# A nanobody against a putative cell wall-associated hydrolase

The surface this nanobody covers belongs to a putative cell wall-associated hydrolase from Bacilli. Its strands present tyrosines and histidines, and the adjoining loops add prolines, lysines, a methionine and further tyrosines. Every structure and outcome described here is a computed prediction, and none rests on a binding measurement.

Target sequence: MKRLLSILMLVAFFSSVFPMHEAAAATTKQGKIVSEVKKTIGVKYKMGGTTTKGFDCSGLTQYVYKKSVKTKLPRTSQQQGKVKAKKVNLKQVQPGDLLFYGSEKAAYHVGVYIGQGKMVHAPKPGDRVKVTQTKYYKPSFAKRVVK

Starting nanobody: EVQLVESGGGLVQPGGSLRLSCAASGRTFSDYMMAWFRQAPGQEREFVAGIEPSGRYTLYADSVRGRFTNSRDNSKNTLYLQMNSLRAEDTAVYYCAASRYGAFPFMKGTKDFEYWGQGTLVTVSS

Predicted complex (target, then binder):
Amino acid sequence: MKRLLSILMLVAFFSSVFPMHEAAAATTKQGKIVSEVKKTIGVKYKMGGTTTKGFDCSGLTQYVYKKSVKTKLPRTSQQQGKVKAKKVNLKQVQPGDLLFYGSEKAAYHVGVYIGQGKMVHAPKPGDRVKVTQTKYYKPSFAKRVVK
Amino acid sequence: EVQLVESGGGLVQPGGSLRLSCAASGRTFSDYMMAWFRQAPGQEREFVAGIEPSGRYTLYADSVRGRFTNSRDNSKNTLYLQMNSLRAEDTAVYYCAASRYGAFPFMKGTKDFEYWGQGTLVTVSS
Repeated sequence: MKRLLSILMLVAFFSSVFPMHEAAAATTKQGKIVSEVKKTIGVKYKMGGTTTKGFDCSGLTQYVYKKSVKTKLPRTSQQQGKVKAKKVNLKQVQPGDLLFYGSEKAAYHVGVYIGQGKMVHAPKPGDRVKVTQTKYYKPSFAKRVVK
Repeated sequence: EVQLVESGGGLVQPGGSLRLSCAASGRTFSDYMMAWFRQAPGQEREFVAGIEPSGRYTLYADSVRGRFTNSRDNSKNTLYLQMNSLRAEDTAVYYCAASRYGAFPFMKGTKDFEYWGQGTLVTVSS
């Protein structure tokens, strides 16, 4: 019976935290992207990786966009930085937007904005998919692929 | 796919200056994060300075901040390290390194870089 009580305590805690956020996320394409990228937190970095067995930065965004909103992003961060999509003012980024580092011609890193000044990304070999506060790693530009 | 060759090492007195160069060959130098590492005798290779592909942002190890300047010229496919106010503890083989991948502020370990030069020796002695 201790397992059942522990499960109930975790469920109650998550229920009190998630209802407002989950409801907003479930009603939009942006919410689907945020929900899917959050499920990848903790997956190991893998150079060339595009699945839950391991991701690099652009493999993560490619996987998330395909699974959540059936949108195919190009394979590399450089190609994703060049995608024809709305270039978003960094002060007006919304959950689901792609955050890029470097120039549009040579973006070397990409992550998914999840709101509240936070992004999810696969940072480097030896690390895992994680949340990073954008005030400590300011993006160079942002793009909104879905409307 | 990029080859790196360091030059400019040599013997210098404490307080002196040297400028290291790293010539890159191969395509797309401007796509690479670049870094300098150094290895003193009996020590592990340690991070010295990093620079992102555009050259706008740099990182420095605390031991060299204010004395060393990392820069790049993408039109010449060359990375530079200007070393001023040299000290005996700066004696090491200096390596340049390159990677196309990773979140720049986290890129300080030897395993973070794909390509390496052969090294150039800097000796600081009286």

Residues are numbered sequentially along each chain, without an antibody numbering scheme. At the start, binder M33 in CDR1 and E52 and P53 in CDR2 gather around target Y108, while CDR3 reaches target M47, Y108, H109, P123, K124 and Y137. Each trial mutates the best design so far, called the parent, and is compared with it.

## Trial 1: D31L and E52L

Two acidic binder residues become leucines: D31 in CDR1, which grazes target A106, and E52 in CDR2, which rests against target Y108. The variant ranks lower and is set aside. It has no reliably modelled pose. Losing a polar group beside the tyrosine may be costly, but the two mutations cannot be judged separately.

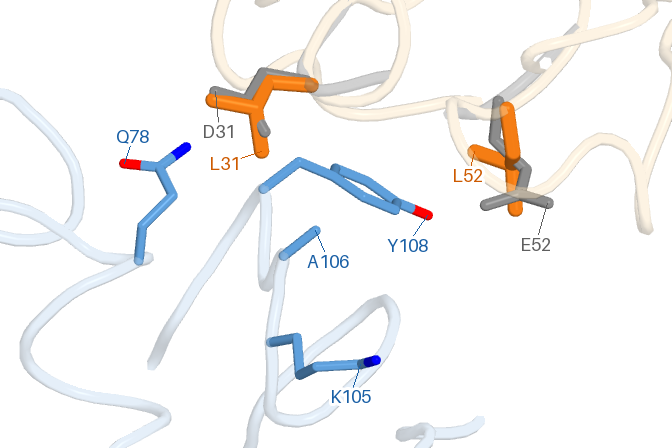
E52L and D31L overlaid on the parent's pose, with old side chains in gray, new ones in orange, and target Q78, K105, A106 and Y108 in blue. These views use one predicted model apiece and draw its polar contacts as dashes; the text goes by what most predictions agree on, which may be fewer bonds.

## Trial 2: P53F and E114D

P53F puts an aromatic ring in place of the CDR2 proline that lies against target Y108, and E114D shortens a CDR3 glutamate that only brushes target M47. Together they are expected to hurt, so the parent stays. The binder's placement becomes uncertain, perhaps because phenylalanine is too bulky for the space that proline occupies.

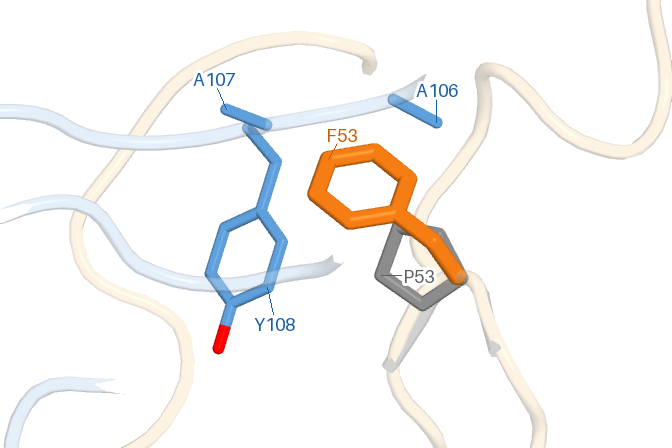
P53F on the parent's pose, with target A106, A107 and Y108.

## Trial 3: Y101P and E114D

Binder Y101, a CDR3 residue in contact with target M47, becomes proline, again alongside the peripheral E114D. This pair ranks lower and is dropped, with no dependable structure to inspect. Proline plausibly gives up the ring's contact with methionine and constrains the loop, although the shared E114D could contribute both here and in trial 2.

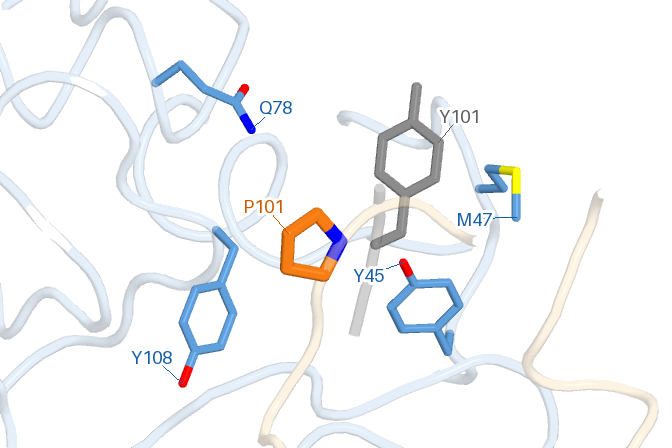
Y101P on the parent's pose, with target Y45, M47, Q78 and Y108.

## Trial 4: D31E and D112T

D31E lengthens the CDR1 side chain that skims target A106, while D112T replaces the CDR3 aspartate that forms a salt bridge with target K124. The result ranks far lower, and the parent is kept. No clear pose emerges. Since D31E preserves its charge and threonine cannot form a salt bridge, D112T is the likelier cause, though it is not tested alone.

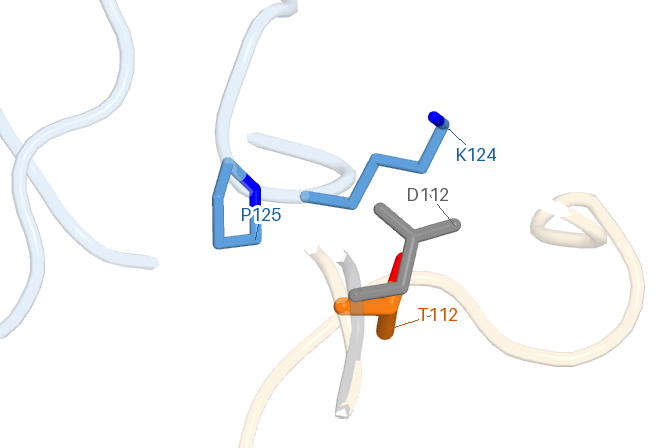
D112T on the parent's pose, with target K124 and P125.

## Trial 5: P53Y and P105A

Two binder prolines are replaced: P53, against target Y108, and P105 in CDR3, against target Y137. The mutations are expected to hurt and are not kept. Their contacts cannot be read with confidence. Proline restricts the backbone, so removing two may loosen the loops that meet these tyrosines.

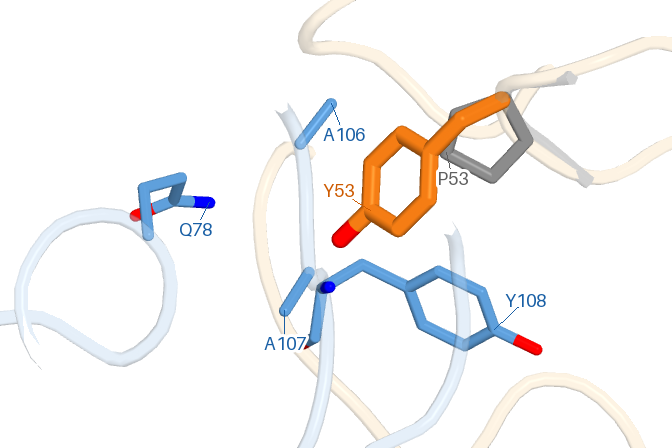
P53Y on the parent's pose, with target Q78, A106, A107 and Y108.

## Trial 6: E52S and P105Y

E52S shortens the binder side chain beside target Y108, and P105Y enlarges the one beside target Y137. The design ranks lower than the parent, which remains in place. Without a trustworthy pose, it is unclear whether serine leaves a gap, tyrosine fits poorly, or both.

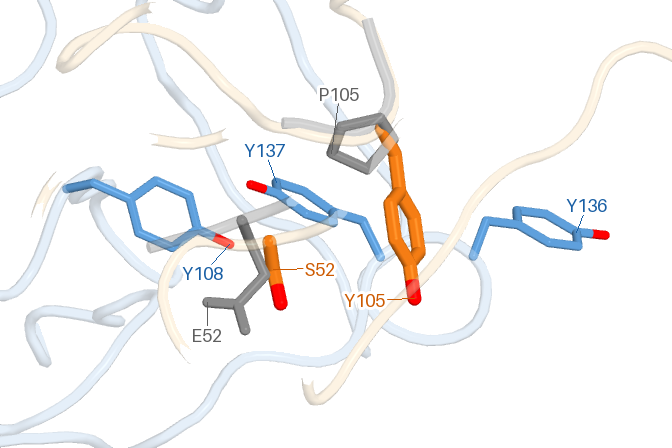
P105Y and E52S, with target Y108, Y136 and Y137.

## Trial 7: F106H and M107Y

The CDR3 neighbours F106 and M107, both lying against target K124, become histidine and tyrosine. This exchange is expected to hurt and is discarded. The model settles on no firm arrangement. Lysine has a long hydrocarbon stem beneath its charge, which the original nonpolar pair may cover better than these more polar rings do.

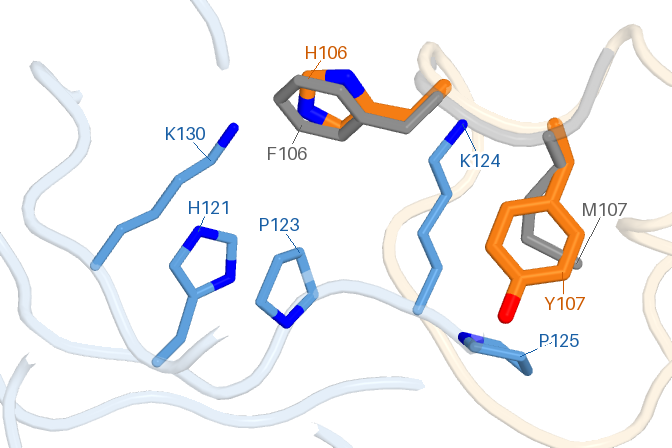
F106H and M107Y, with target H121, P123, K124, P125 and K130.

## Trial 8: Y57R and A103L

Y57R changes a CDR2 residue that has no consistent contact with the target. A103L enlarges a CDR3 alanine that touches target H109, P123 and Y137 and shares a main-chain hydrogen bond with P123. The variant ranks far higher and becomes the parent, carrying both mutations forward.

Binder R57 lies against target Y137 and hydrogen-bonds to Y137, S140 and the backbone of K138. Binder L103 keeps the main-chain bond and nestles among target Y101, Y108, H109, H121 and Y137. Elsewhere, binder E52 gains a hydrogen bond to target Y108 and binder F106 reaches target P123, while the backbone of binder F104 loses its bond to target Y137. Leucine probably fills an aromatic hollow that alanine leaves partly empty, and arginine has the length to reach polar groups nearby. This trial alone cannot divide the credit.

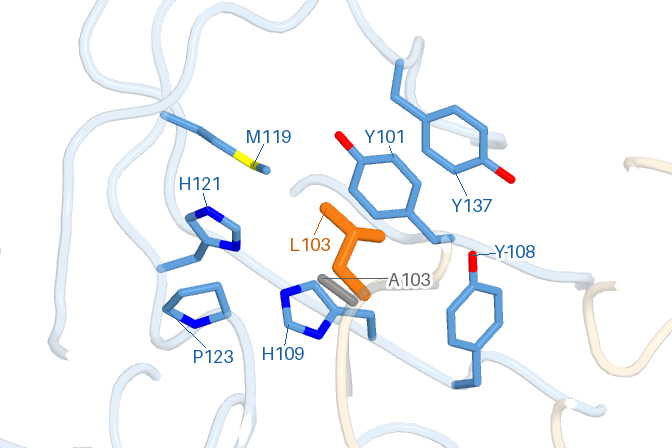
A103L, with target Y101, Y108, H109, M119, H121, P123 and Y137.

## Trial 9: F106Q and M107K

Binder F106 now touches target H121, P123, K124 and T132, and its backbone hydrogen-bonds to K124. It becomes glutamine, while binder M107, still against K124, becomes lysine. The pair is expected to hurt greatly and is not adopted. No reliable pose is found. Likely costs are the loss of a broad nonpolar ring and a new positive charge beside the target's lysine.

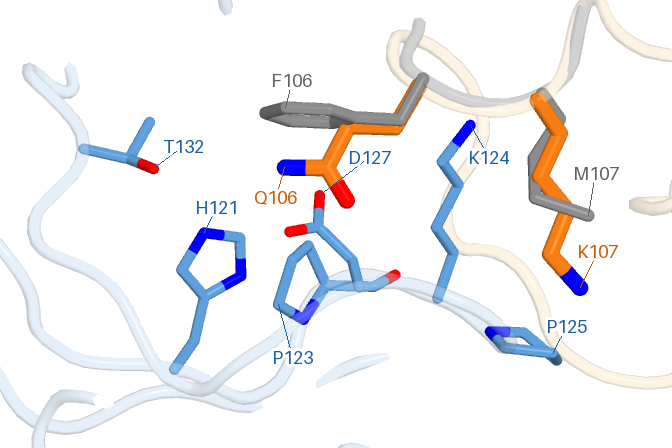
F106Q and M107K on the parent's pose, with target H121, P123, K124, P125, D127 and T132.

## Trial 10: R57W and M107D

R57W replaces the binder arginine bonded to target Y137, K138 and S140, and M107D puts an acid where methionine meets target K124. The variant ranks far lower, leaving the parent unchanged. Its geometry is unresolved. Tryptophan probably cannot reproduce arginine's hydrogen bonds, and any attraction between aspartate and lysine appears too small to compensate.

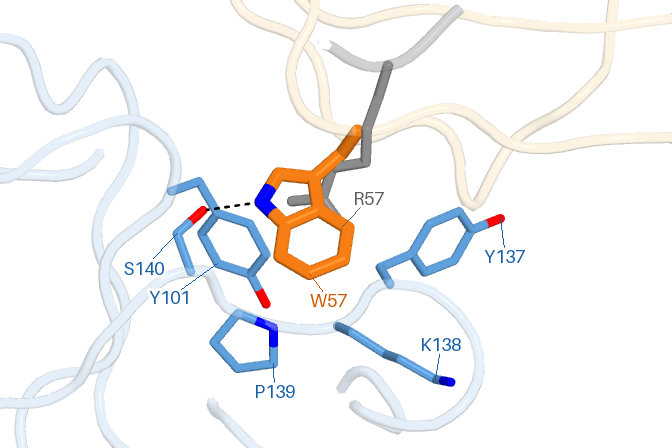
R57W, with target Y101, Y137, K138, P139 and S140.

## Trial 11: F106V

Valine replaces the binder ring that spans target H121, P123, K124 and T132. On its own, this mutation is expected to hurt greatly, and F106 is retained. The complex is no longer modelled with confidence. Nonpolar character seems insufficient here, presumably because a short, branched side chain lacks the reach and flat face of phenylalanine.

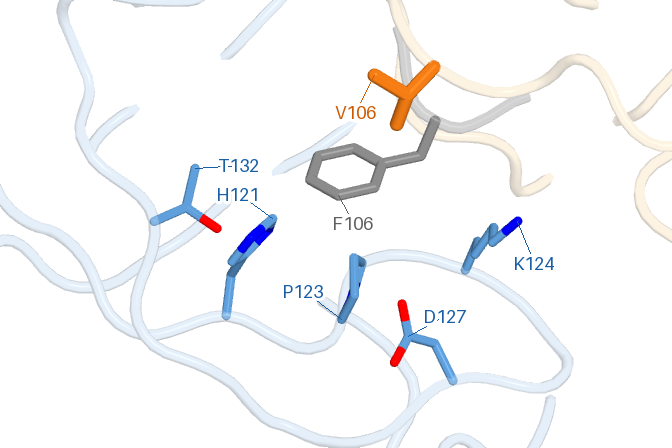
F106V on the parent's pose, with target H121, P123, K124, D127 and T132.

## Trial 12: L103H

Binder L103, surrounded by target Y101, Y108, H109, H121 and Y137, becomes histidine. The design ranks far lower, so leucine stays. The new contacts are uncertain, but a rigid, polar ring may fit this hollow badly or bury its nitrogens without partners. The result suggests that the leucine introduced in trial 8 occupies a selective site.

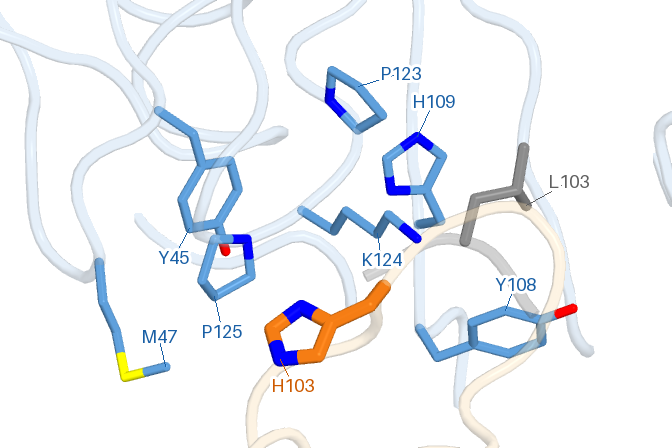
L103H, with target Y45, M47, Y108, H109, P123, K124 and P125.

## Trial 13: G102S

G102S adds a small side chain to a CDR3 glycine that makes only glancing contact with target Y45, Y108, H109, P123 and K124. The addition is expected to hurt greatly and is rejected. No convincing pose shows why. The loop may pass too close to the target to admit a side chain, or it may need backbone angles that favor glycine.

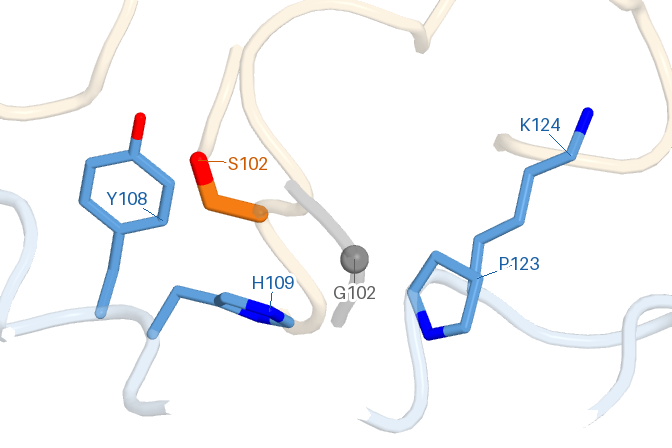
G102S on the parent's pose, with target Y108, H109, P123 and K124.

## Trial 14: R57S

Serine takes the place of binder R57, which hydrogen-bonds to target Y137, S140 and the K138 backbone. The variant ranks lower, and arginine is kept. The binder still adopts a defined pose, but S57 makes no lasting contact, and binder E52 loses its hydrogen bond to target Y108. Arginine therefore appears to contribute in its own right, probably by reaching partners too distant for serine.

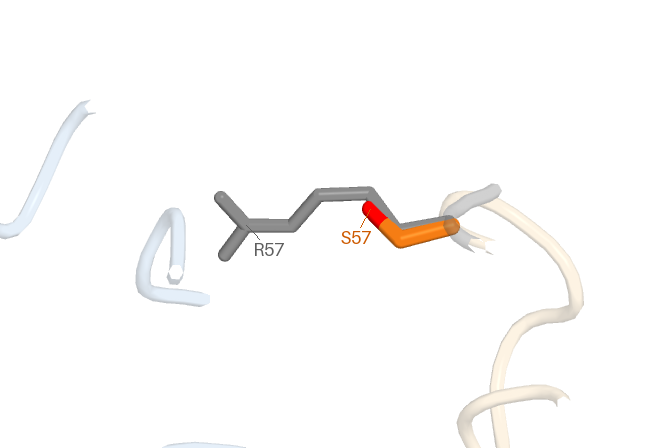
R57S with the parent overlaid on the variant's pose, and no target residue near enough to draw.

## Trial 15: F106S

F106S swaps the binder ring against target H121, P123, K124 and T132 for a small polar side chain. It ranks far lower and is not carried forward. The pose is again indeterminate. Since polar serine and nonpolar valine both fare poorly, the lost ring surface is the simplest shared explanation.

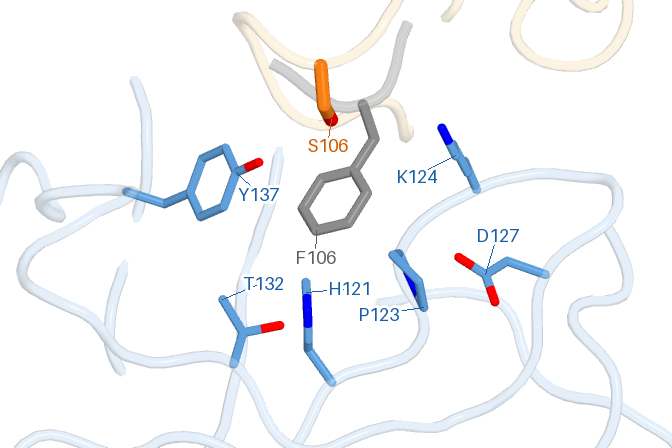
F106S, with target H121, P123, K124, D127, T132 and Y137.

## Trial 16: P105W

Binder P105, the CDR3 proline resting on target Y137, becomes tryptophan. The mutation is expected to help greatly, and this variant becomes the parent.

W105 touches both Y137 and Y101 of the target, and binder F106 also gains contact with Y137. In exchange, binder R57 no longer lies against Y137, and binder F104 leaves target Y108. The broad indole probably covers aromatic surface that proline cannot reach. Alanine and tyrosine appear at this position in trials 5 and 6, but each with a second mutation and in an earlier parent, so whether a smaller ring would serve remains open.

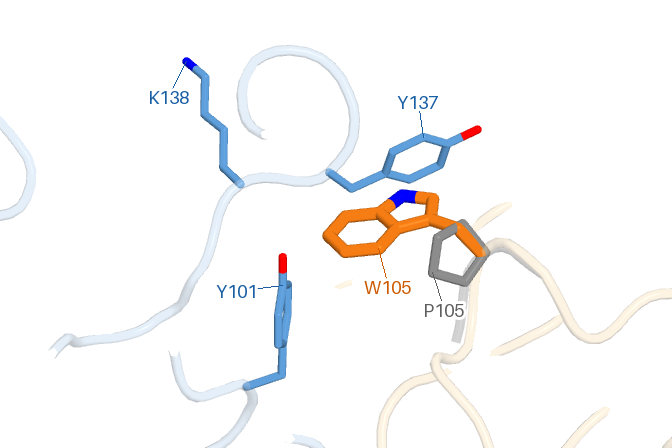
P105W, with target Y101, Y137 and K138.

## Trial 17: E52G and G102L

E52G removes the binder side chain that touches and hydrogen-bonds to target Y108. G102L adds bulk where CDR3 skims target Y45, Y108, H109, P123 and K124. The combination ranks far lower, and the parent stands. No secure pose is obtained. Given the effect of serine at 102, leucine there could explain the drop, though losing the glutamate may add to it.

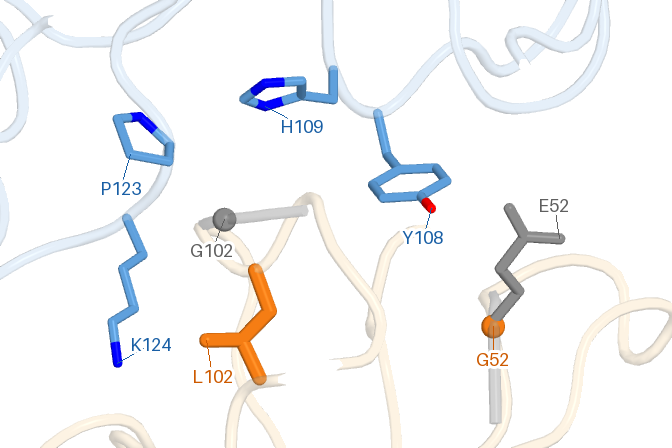
G102L and E52G on the parent's pose, with target Y108, H109, P123 and K124.

## Trial 18: R56G

R56G strips the side chain from a CDR2 arginine with no persistent target contact. The ranking is essentially unchanged, and the parent is retained. G56 does not engage the target either, which probably explains why this position tolerates a loss that its neighbour R57 does not.

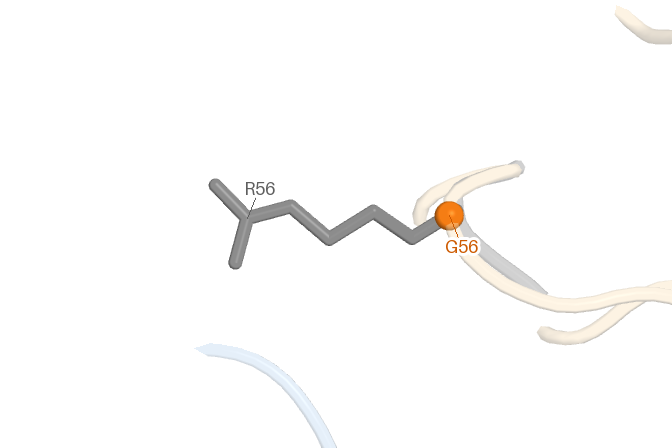
R56G, with no target residue near enough to draw.

## The resulting design

The best design carries Y57R, A103L and P105W. It ranks far higher than the starting nanobody, and its interface is predicted with confidence.

Final sequence: EVQLVESGGGLVQPGGSLRLSCAASGRTFSDYMMAWFRQAPGQEREFVAGIEPSGRRTLYADSVRGRFTNSRDNSKNTLYLQMNSLRAEDTAVYYCAASRYGLFWFMKGTKDFEYWGQGTLVTVSS

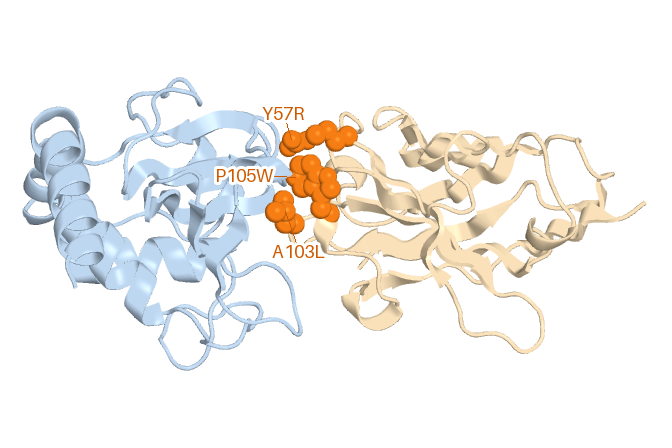
The whole final complex, with the target in pale blue, the binder in pale orange, and the side chains changed by Y57R, A103L and P105W as orange spheres.

## What this target wants from a binder

The predictions favor a CDR3 that presents sizeable nonpolar side chains to the target's tyrosines and histidines. Leucine at binder position 103 sits among target Y101, Y108 and H109, with its backbone bonded to P123. Tryptophan at 105 covers target Y101 and Y137, and phenylalanine at 106 spans target H121, P123, K124 and Y137. Beside these large residues, glycine is favored at 102 despite its light contacts.

Around this core, the models favor polar side chains that reach specific partners: binder R57 to target S140 and the K138 backbone, binder E52 to target Y108, and binder D112 to target K124. Binder M33 and P53 against target Y108, binder Y101 against target M47 and P125, and binder M107 against target K124 complete the interface. Of these surrounding residues, only R57 is tested alone. M33 is never mutated, and the case for the others rests on paired mutations.

The predictions argue against shrinking binder residue 106 or 57, placing histidine at 103, or adding a side chain at 102. More tentatively, they disfavor bulky rings at 53 and the loss of the acids at 52 and 112.